# Side-chain replacements in a minibinder against a response regulator receiver domain

The surface covered by the binder centers on a helix near the target's N-terminus, where hydrophobic side chains lie among acidic ones. The target is the response regulator receiver domain-containing protein of Catalinimonas alkaloidigena, and the binder has three helices and 85 residues. All structures and binding effects here are inferred by computation, not observed.

Target sequence: MGALQRIMIVDDDHIHHFVYEEMIADTQVAQEVLTFAQASKALDFLGDACHDADQLPDLILLDLNMPHISGWDFLEAYQKIRPDFAKDVVLMILSSSVYQKDIDRAHAYEDVADFVMTPLTEDKLRTIRDQFFATS

Starting binder: GEEEEEEEEEEEESEEARRARRRLLIKLANSIAGKKKPSLREQIEMLRAYRNALKKKGVYSSRMYRRLKRFLREAEEEIEEEEQQ

In silico complex, binder last:
């Protein structure tokens, strides 16, 4: 019934992982959460999972500001592997940034469905579910 | 003497306990909003403070113990990796 089963969070901040996972559990917008503190490990997982729709996330929440491999570097690599995915995956940027240049840059990536301002709230999670994962 | 292992069961959270836990969670989320990202050591301290607040309010469940243990371990491992460079 629900089209949103698995959410993947790519963010170097373990507080964000904990908070968002608790909010997702409290709202039950999804059944499973995958967390990655390093963009490279997230990309490795996606490459390994790309042909298995059950392993792929339905939604990726991506932080732009990560050490070593940035969210922008993630997006560059992501666009190369996304065509091989066994199902549609929605990717959104989560950021506290209000700089218009970051917003404009994010929207230039075809793979980016939306730019969502932090803090992520339970209401925002429900809105994402309703807009992108609506079930009839 | 022999140590008896306590059998762990997931118990349903009361509405009052859920509200108390959610208020603490929102406080944690707000403490990092619009601020410079905390260091790994600061993240560990914040998770431990959150754990202690849950204990103080009487809403620290076995589920929360397992979740916080995982996140703390992951952050601690990341510190070890950085210190080995």

Each mutant is built on the running best and compared with it. Replacements are always in the binder.

## 1. Positions 50 and 75

The first mutant changes Y to I at position 50 and A to S at position 75, which pack against target F18 and H14, respectively. The predicted effect is strongly negative. I50 only grazes target I15, S75 has no steady partner, and binder L25 and L28 lose hydrophobic contacts, suggesting a loosened interface core.

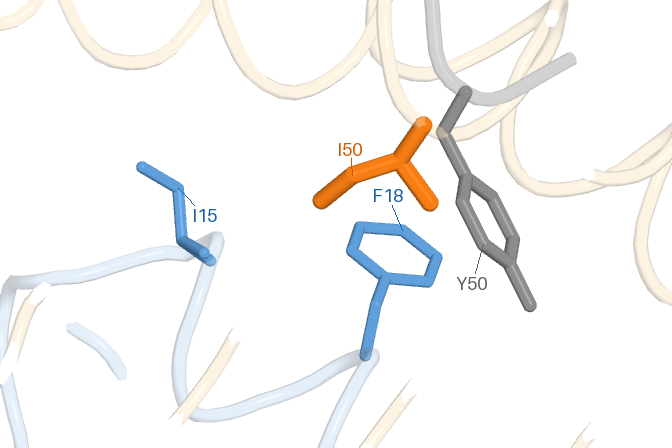
Y to I at position 50 near target I15 and F18, with the old side chain gray, the new one orange and target residues blue. The close-ups each come from a single predicted structure, whose polar contacts are dashed; the description keeps to bonds found in a majority of the models.

## 2. Positions 21, 22 and 78

The replacements are R to L at position 21, R to P at 22 and E to K at 78. R21 forms salt bridges with target E22 and D26, R22 pairs with target E122, and E78 hydrogen-bonds to target H14. The combination is predicted to destabilize the complex severely. No reliable binding mode emerges, perhaps because charge pairs vanish and proline disrupts helix 1.

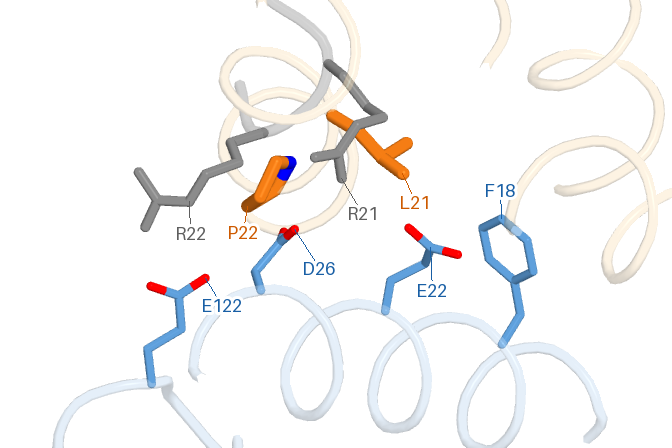
R to L at 21 and R to P at 22, overlaid on the earlier pose, with target F18, E22, D26 and E122.

## 3. Positions 40 and 71

L to Y at position 40, which skims target H14, accompanies F to L at 71, which packs against target H17, F18 and E21. This mutant is predicted to be deleterious. Y40 packs on H14, but L71 has no lasting contact and other helix 3 interactions lapse. Leucine may cover this patch less well than a flat ring.

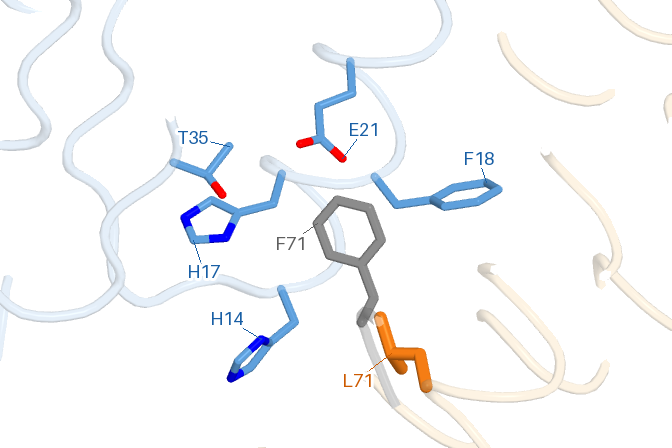
F to L at 71, with target H14, H17, F18, E21 and T35.

## 4. Positions 29 and 43

This mutant has A to G at position 29 and Q to R at 43. A29 rests on target V19, while Q43 packs against target D13 and I15 and hydrogen-bonds to the H14 backbone. A large negative effect is predicted, and the binder cannot be placed confidently. Glycine may weaken helix 1, or arginine may not fit glutamine's niche.

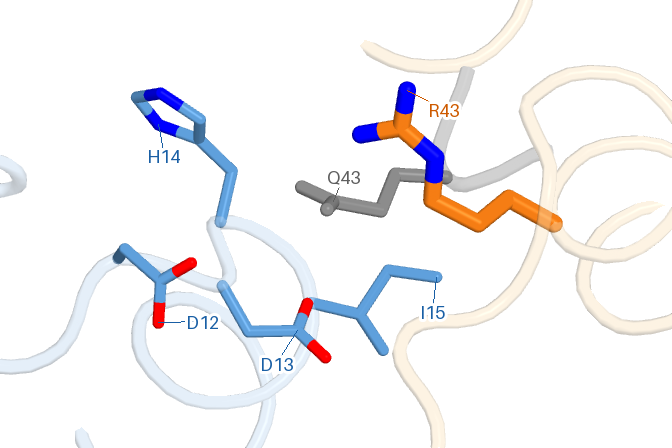
Q to R at 43, with target D12, D13, H14 and I15.

## 5. Positions 67 and 75

R to H at position 67 alters a residue that bridges target E21 and E22, and A to T at 75 alters one lying against target H14. The pair is predicted to destabilize the complex. H67 merely brushes E22, and T75 brushes H14. Shorter and largely uncharged, histidine is probably a poor substitute between two carboxylates.

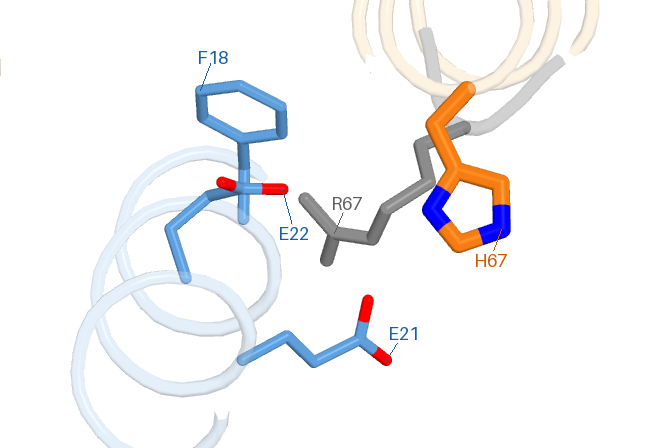
R to H at 67, with target F18, E21 and E22.

## 6. Positions 18 and 70

Here the changes are R to Q at position 18 and R to K at 70. R18 hydrogen-bonds to the backbone of target D26, and R70 pairs with target E21. The mutant is predicted to be neutral and is not retained. Both interactions disappear, with K70 only grazing target T35. They may be dispensable, or offset by a new salt bridge from binder R22 to D26.

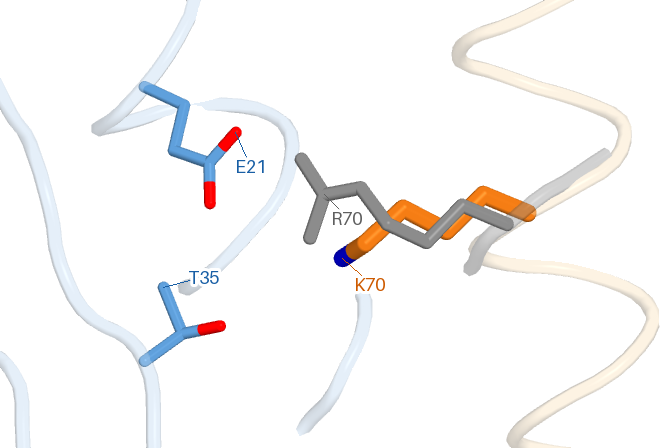
R to K at 70, with target E21 and T35.

## 7. Positions 25 and 74

L to V at position 25 is combined with E to K at 74. L25 packs against target F18, V19, E22 and M23, whereas E74 hardly reaches target H14. The predicted effect is positive, making this the running best. V25 packs less extensively, mainly on E22, but K74 hydrogen-bonds to target T35 and binder Q43 gains bonds to target D12 and H14. Reversing the charge plausibly suits this acidic surface, although neither replacement is tested alone.

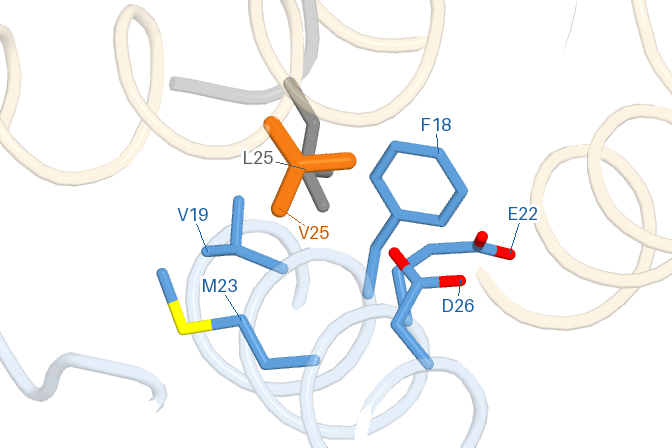
L to V at 25, with target F18, V19, E22, M23 and D26.

## 8. Positions 21 and 81

The next mutant carries R to I at position 21 and E to A at 81. R21 pairs with target E22 and D26, and E81 with target K41. It is predicted to be highly deleterious, with no dependable docking. Neither new side chain can form a salt bridge, which may leave both ends of the interface unanchored.

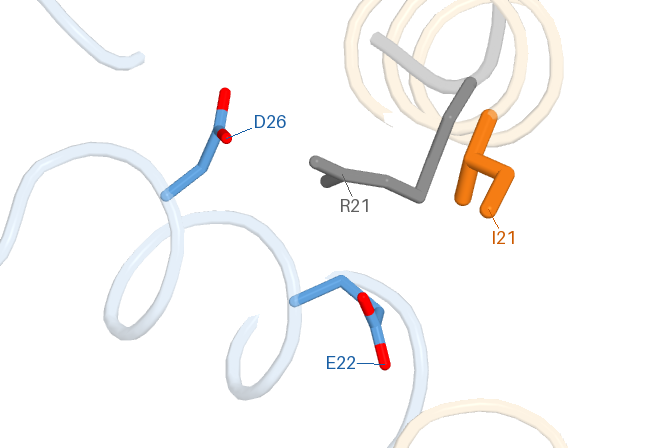
R to I at 21, with target E22 and D26.

## 9. Positions 43, 46 and 71

The replacements are Q to D at position 43, M to Q at 46 and F to Y at 71. Q43 hydrogen-bonds to target D12 and H14, M46 packs on target I15, and F71 covers target H17, F18, E21 and T35. Together they are predicted to destabilize the complex greatly, and the pose becomes uncertain. Repulsion between D43 and the target's aspartates is one possible cause, and a polar group beside I15 is another.

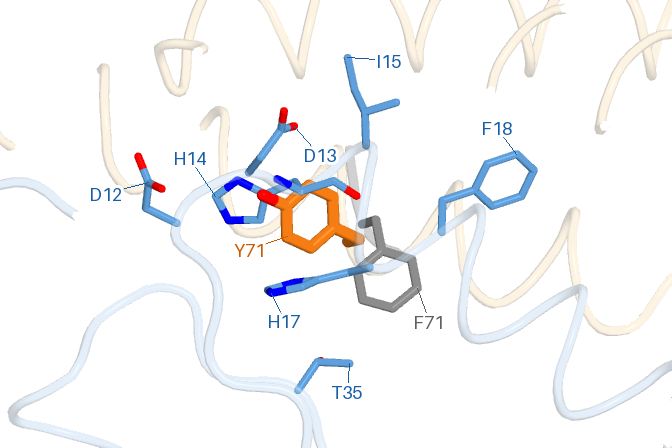
F to Y at 71, overlaid on the earlier pose, with target D12, D13, H14, I15, H17, F18 and T35.

## 10. Positions 26 and 71

I to R at position 26, which brushes target M23, is paired with F to H at 71, which covers target H17, F18, E21 and T35. The mutant is predicted to be beneficial and becomes the running best. H71 keeps most of that packing and hydrogen-bonds to E21, while R26 just reaches target E122. A compact polar ring may suit this mixed patch, though the added positive charge could also contribute.

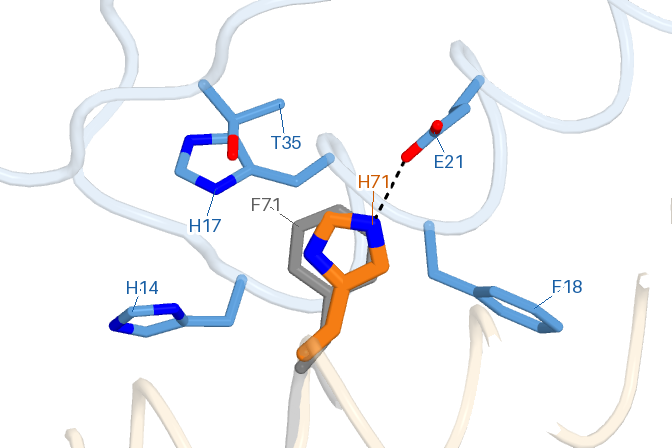
F to H at 71, with target H14, H17, F18, E21 and T35.

## 11. Positions 21 and 32

This mutant changes R to V at position 21, now paired with target D26, and I to Y at 32, which packs against target I15 and H16. The predicted effect is negative. V21 has no stable partner, and Y32 keeps only I15. Although binder R22 takes up D26, a hydrophobic residue at 21 again seems poorly matched to its acidic surroundings.

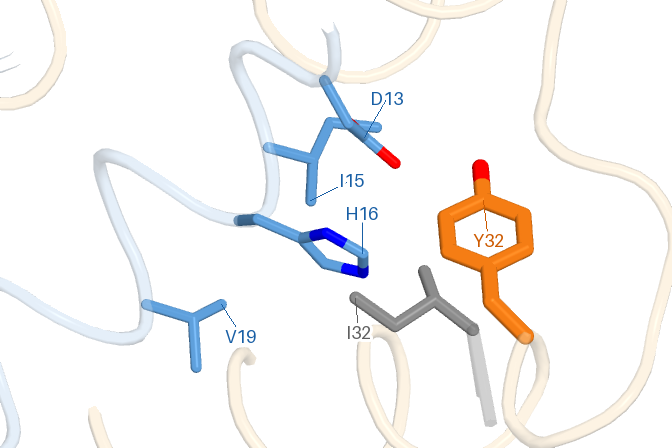
I to Y at 32, with target D13, I15, H16 and V19.

## 12. Positions 37 and 78

K to R at position 37 comes with E to D at 78. K37 engages target D11, D12, D63 and the N65 backbone, and E78 hydrogen-bonds to target H14. The predicted effect is neutral, so the running best stands. The new residues reproduce these contacts, suggesting that charge matters more here than exact shape.

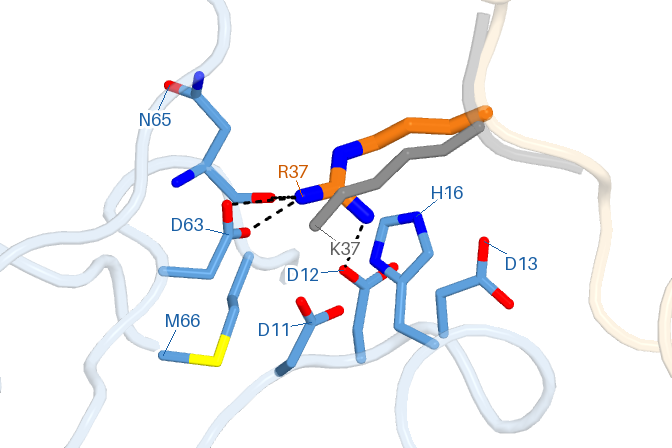
K to R at 37, with target D11, D12, D13, H16, D63, N65 and M66.

## 13. Positions 74 and 75

K to Q at position 74 affects the hydrogen bond to target T35, and A to P at 75 the packing on target H14. The mutant is predicted to be strongly deleterious. P75 still meets H14, but Q74 loses T35 and binder E81 parts from target K41. Proline probably distorts helix 3, compounding the loss of lysine.

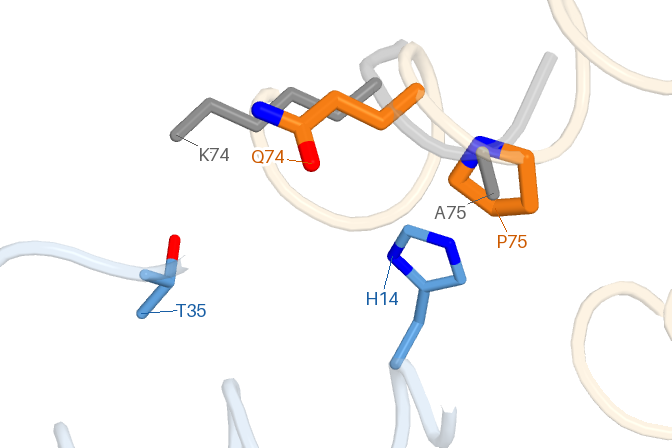
K to Q at 74 and A to P at 75, with target H14 and T35.

## 14. Positions 32, 68 and 71

The changes are I to L at position 32, L to W at 68 and H to I at 71. I32 contacts target I15 and H16, L68 contacts target F18, and H71 packs on H17, F18 and T35 while bonding to target E21. Destabilization of the complex is predicted. L32 keeps only I15, W68 gains no new partner, and I71 packs on target H14, H17 and F18. Losing the polar ring and its hydrogen bond may contribute.

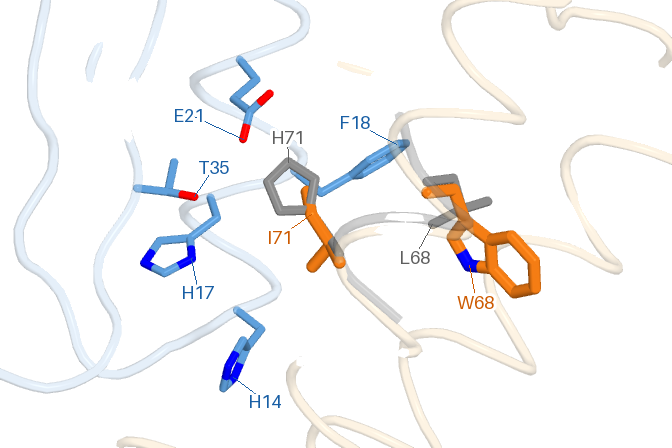
H to I at 71 and L to W at 68, with target H14, H17, F18, E21 and T35.

## 15. Positions 29, 36 and 50

This mutant combines A to Q at position 29, K to P at 36 and Y to F at 50. A29 now only skims target V19 and M23, and the other two lack steady contacts. It is predicted to stabilize the complex and becomes the running best. Q29 packs on target V19 and P119 and hydrogen-bonds to the L120 backbone, while F50 packs on target F18. Both could help, as could stiffening of the binder's loop by P36, which stays off the target.

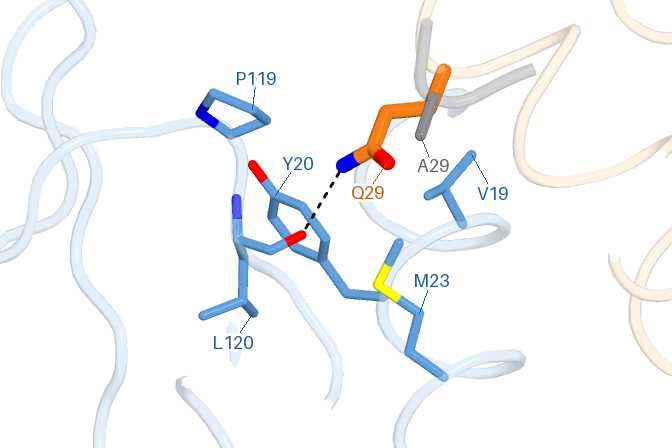
A to Q at 29, with target V19, Y20, M23, P119 and L120.

## 16. Positions 38, 47 and 81

The replacements are P to Y at position 38, L to I at 47 and E to T at 81. P38 lies on target D13, L47 on target H14 and I15, and E81 pairs with target K41. A negative effect is predicted. I47 preserves its packing, but Y38 and T81 lose their partners and binder Q43 releases the target D12 backbone. These losses plausibly account for the decline.

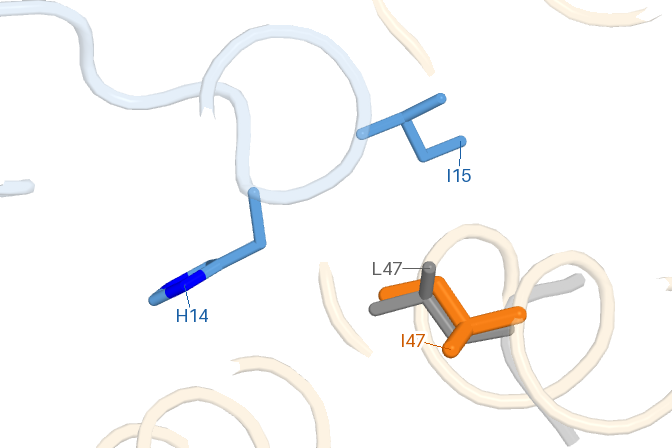
L to I at 47, with target H14 and I15.

## 17. Positions 29 and 71

Q to W at position 29 is joined by H to Y at 71. Q29 bonds to the backbone of target L120, and H71 to target E21. The pair is predicted to be deleterious. W29 loses that bond but packs on target H16, V19, Y20 and P119, and Y71 bonds to both E21 and T35. These richer contacts do not explain the result, though the bulkier rings may displace helix 2, whose contacts with target D12 and H14 shift.

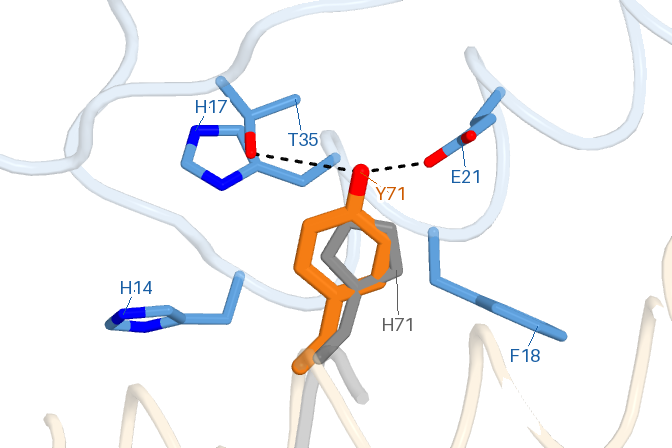
H to Y at 71, with target H14, H17, F18, E21 and T35.

## The best design and what the target favors

Mutant 15 is the best overall, with a confidently modelled interface and a large predicted improvement over the start. It carries V25, R26, Q29, P36, F50, H71 and K74.

Final binder: GEEEEEEEEEEEESEEARRARRRLVRKLQNSIAGKPKPSLREQIEMLRAFRNALKKKGVYSSRMYRRLKRHLRKAEEEIEEEEQQ

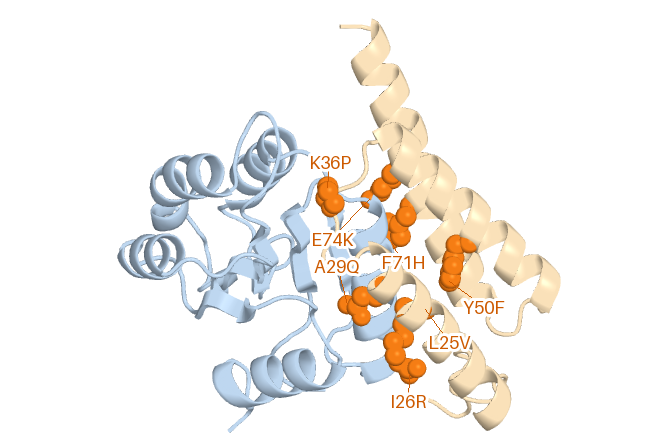
The final complex, with the target pale blue, the binder pale orange and side chains that differ from the start as orange spheres.

Because replacements come in groups, preferences at single positions are inferences. The predictions favor hydrophobic cover for target I15, F18 and V19, supplied by binder positions 25, 28, 32, 46, 47, 50, 64 and 68. Around this core they favor positive charge: arginine at 21, 22 and 67, lysine or arginine at 37 for the target's aspartate cluster, and lysine at 74 near target T35.

They also favor glutamine at 29 and 43 to bond with the target's backbone, histidine at 71, alanine at 75, and acidic residues at 78 and 81 facing target H14 and K41. They argue against proline within helices, hydrophobic residues at 21, charged residues at 43, and aliphatic side chains or tyrosine at 71.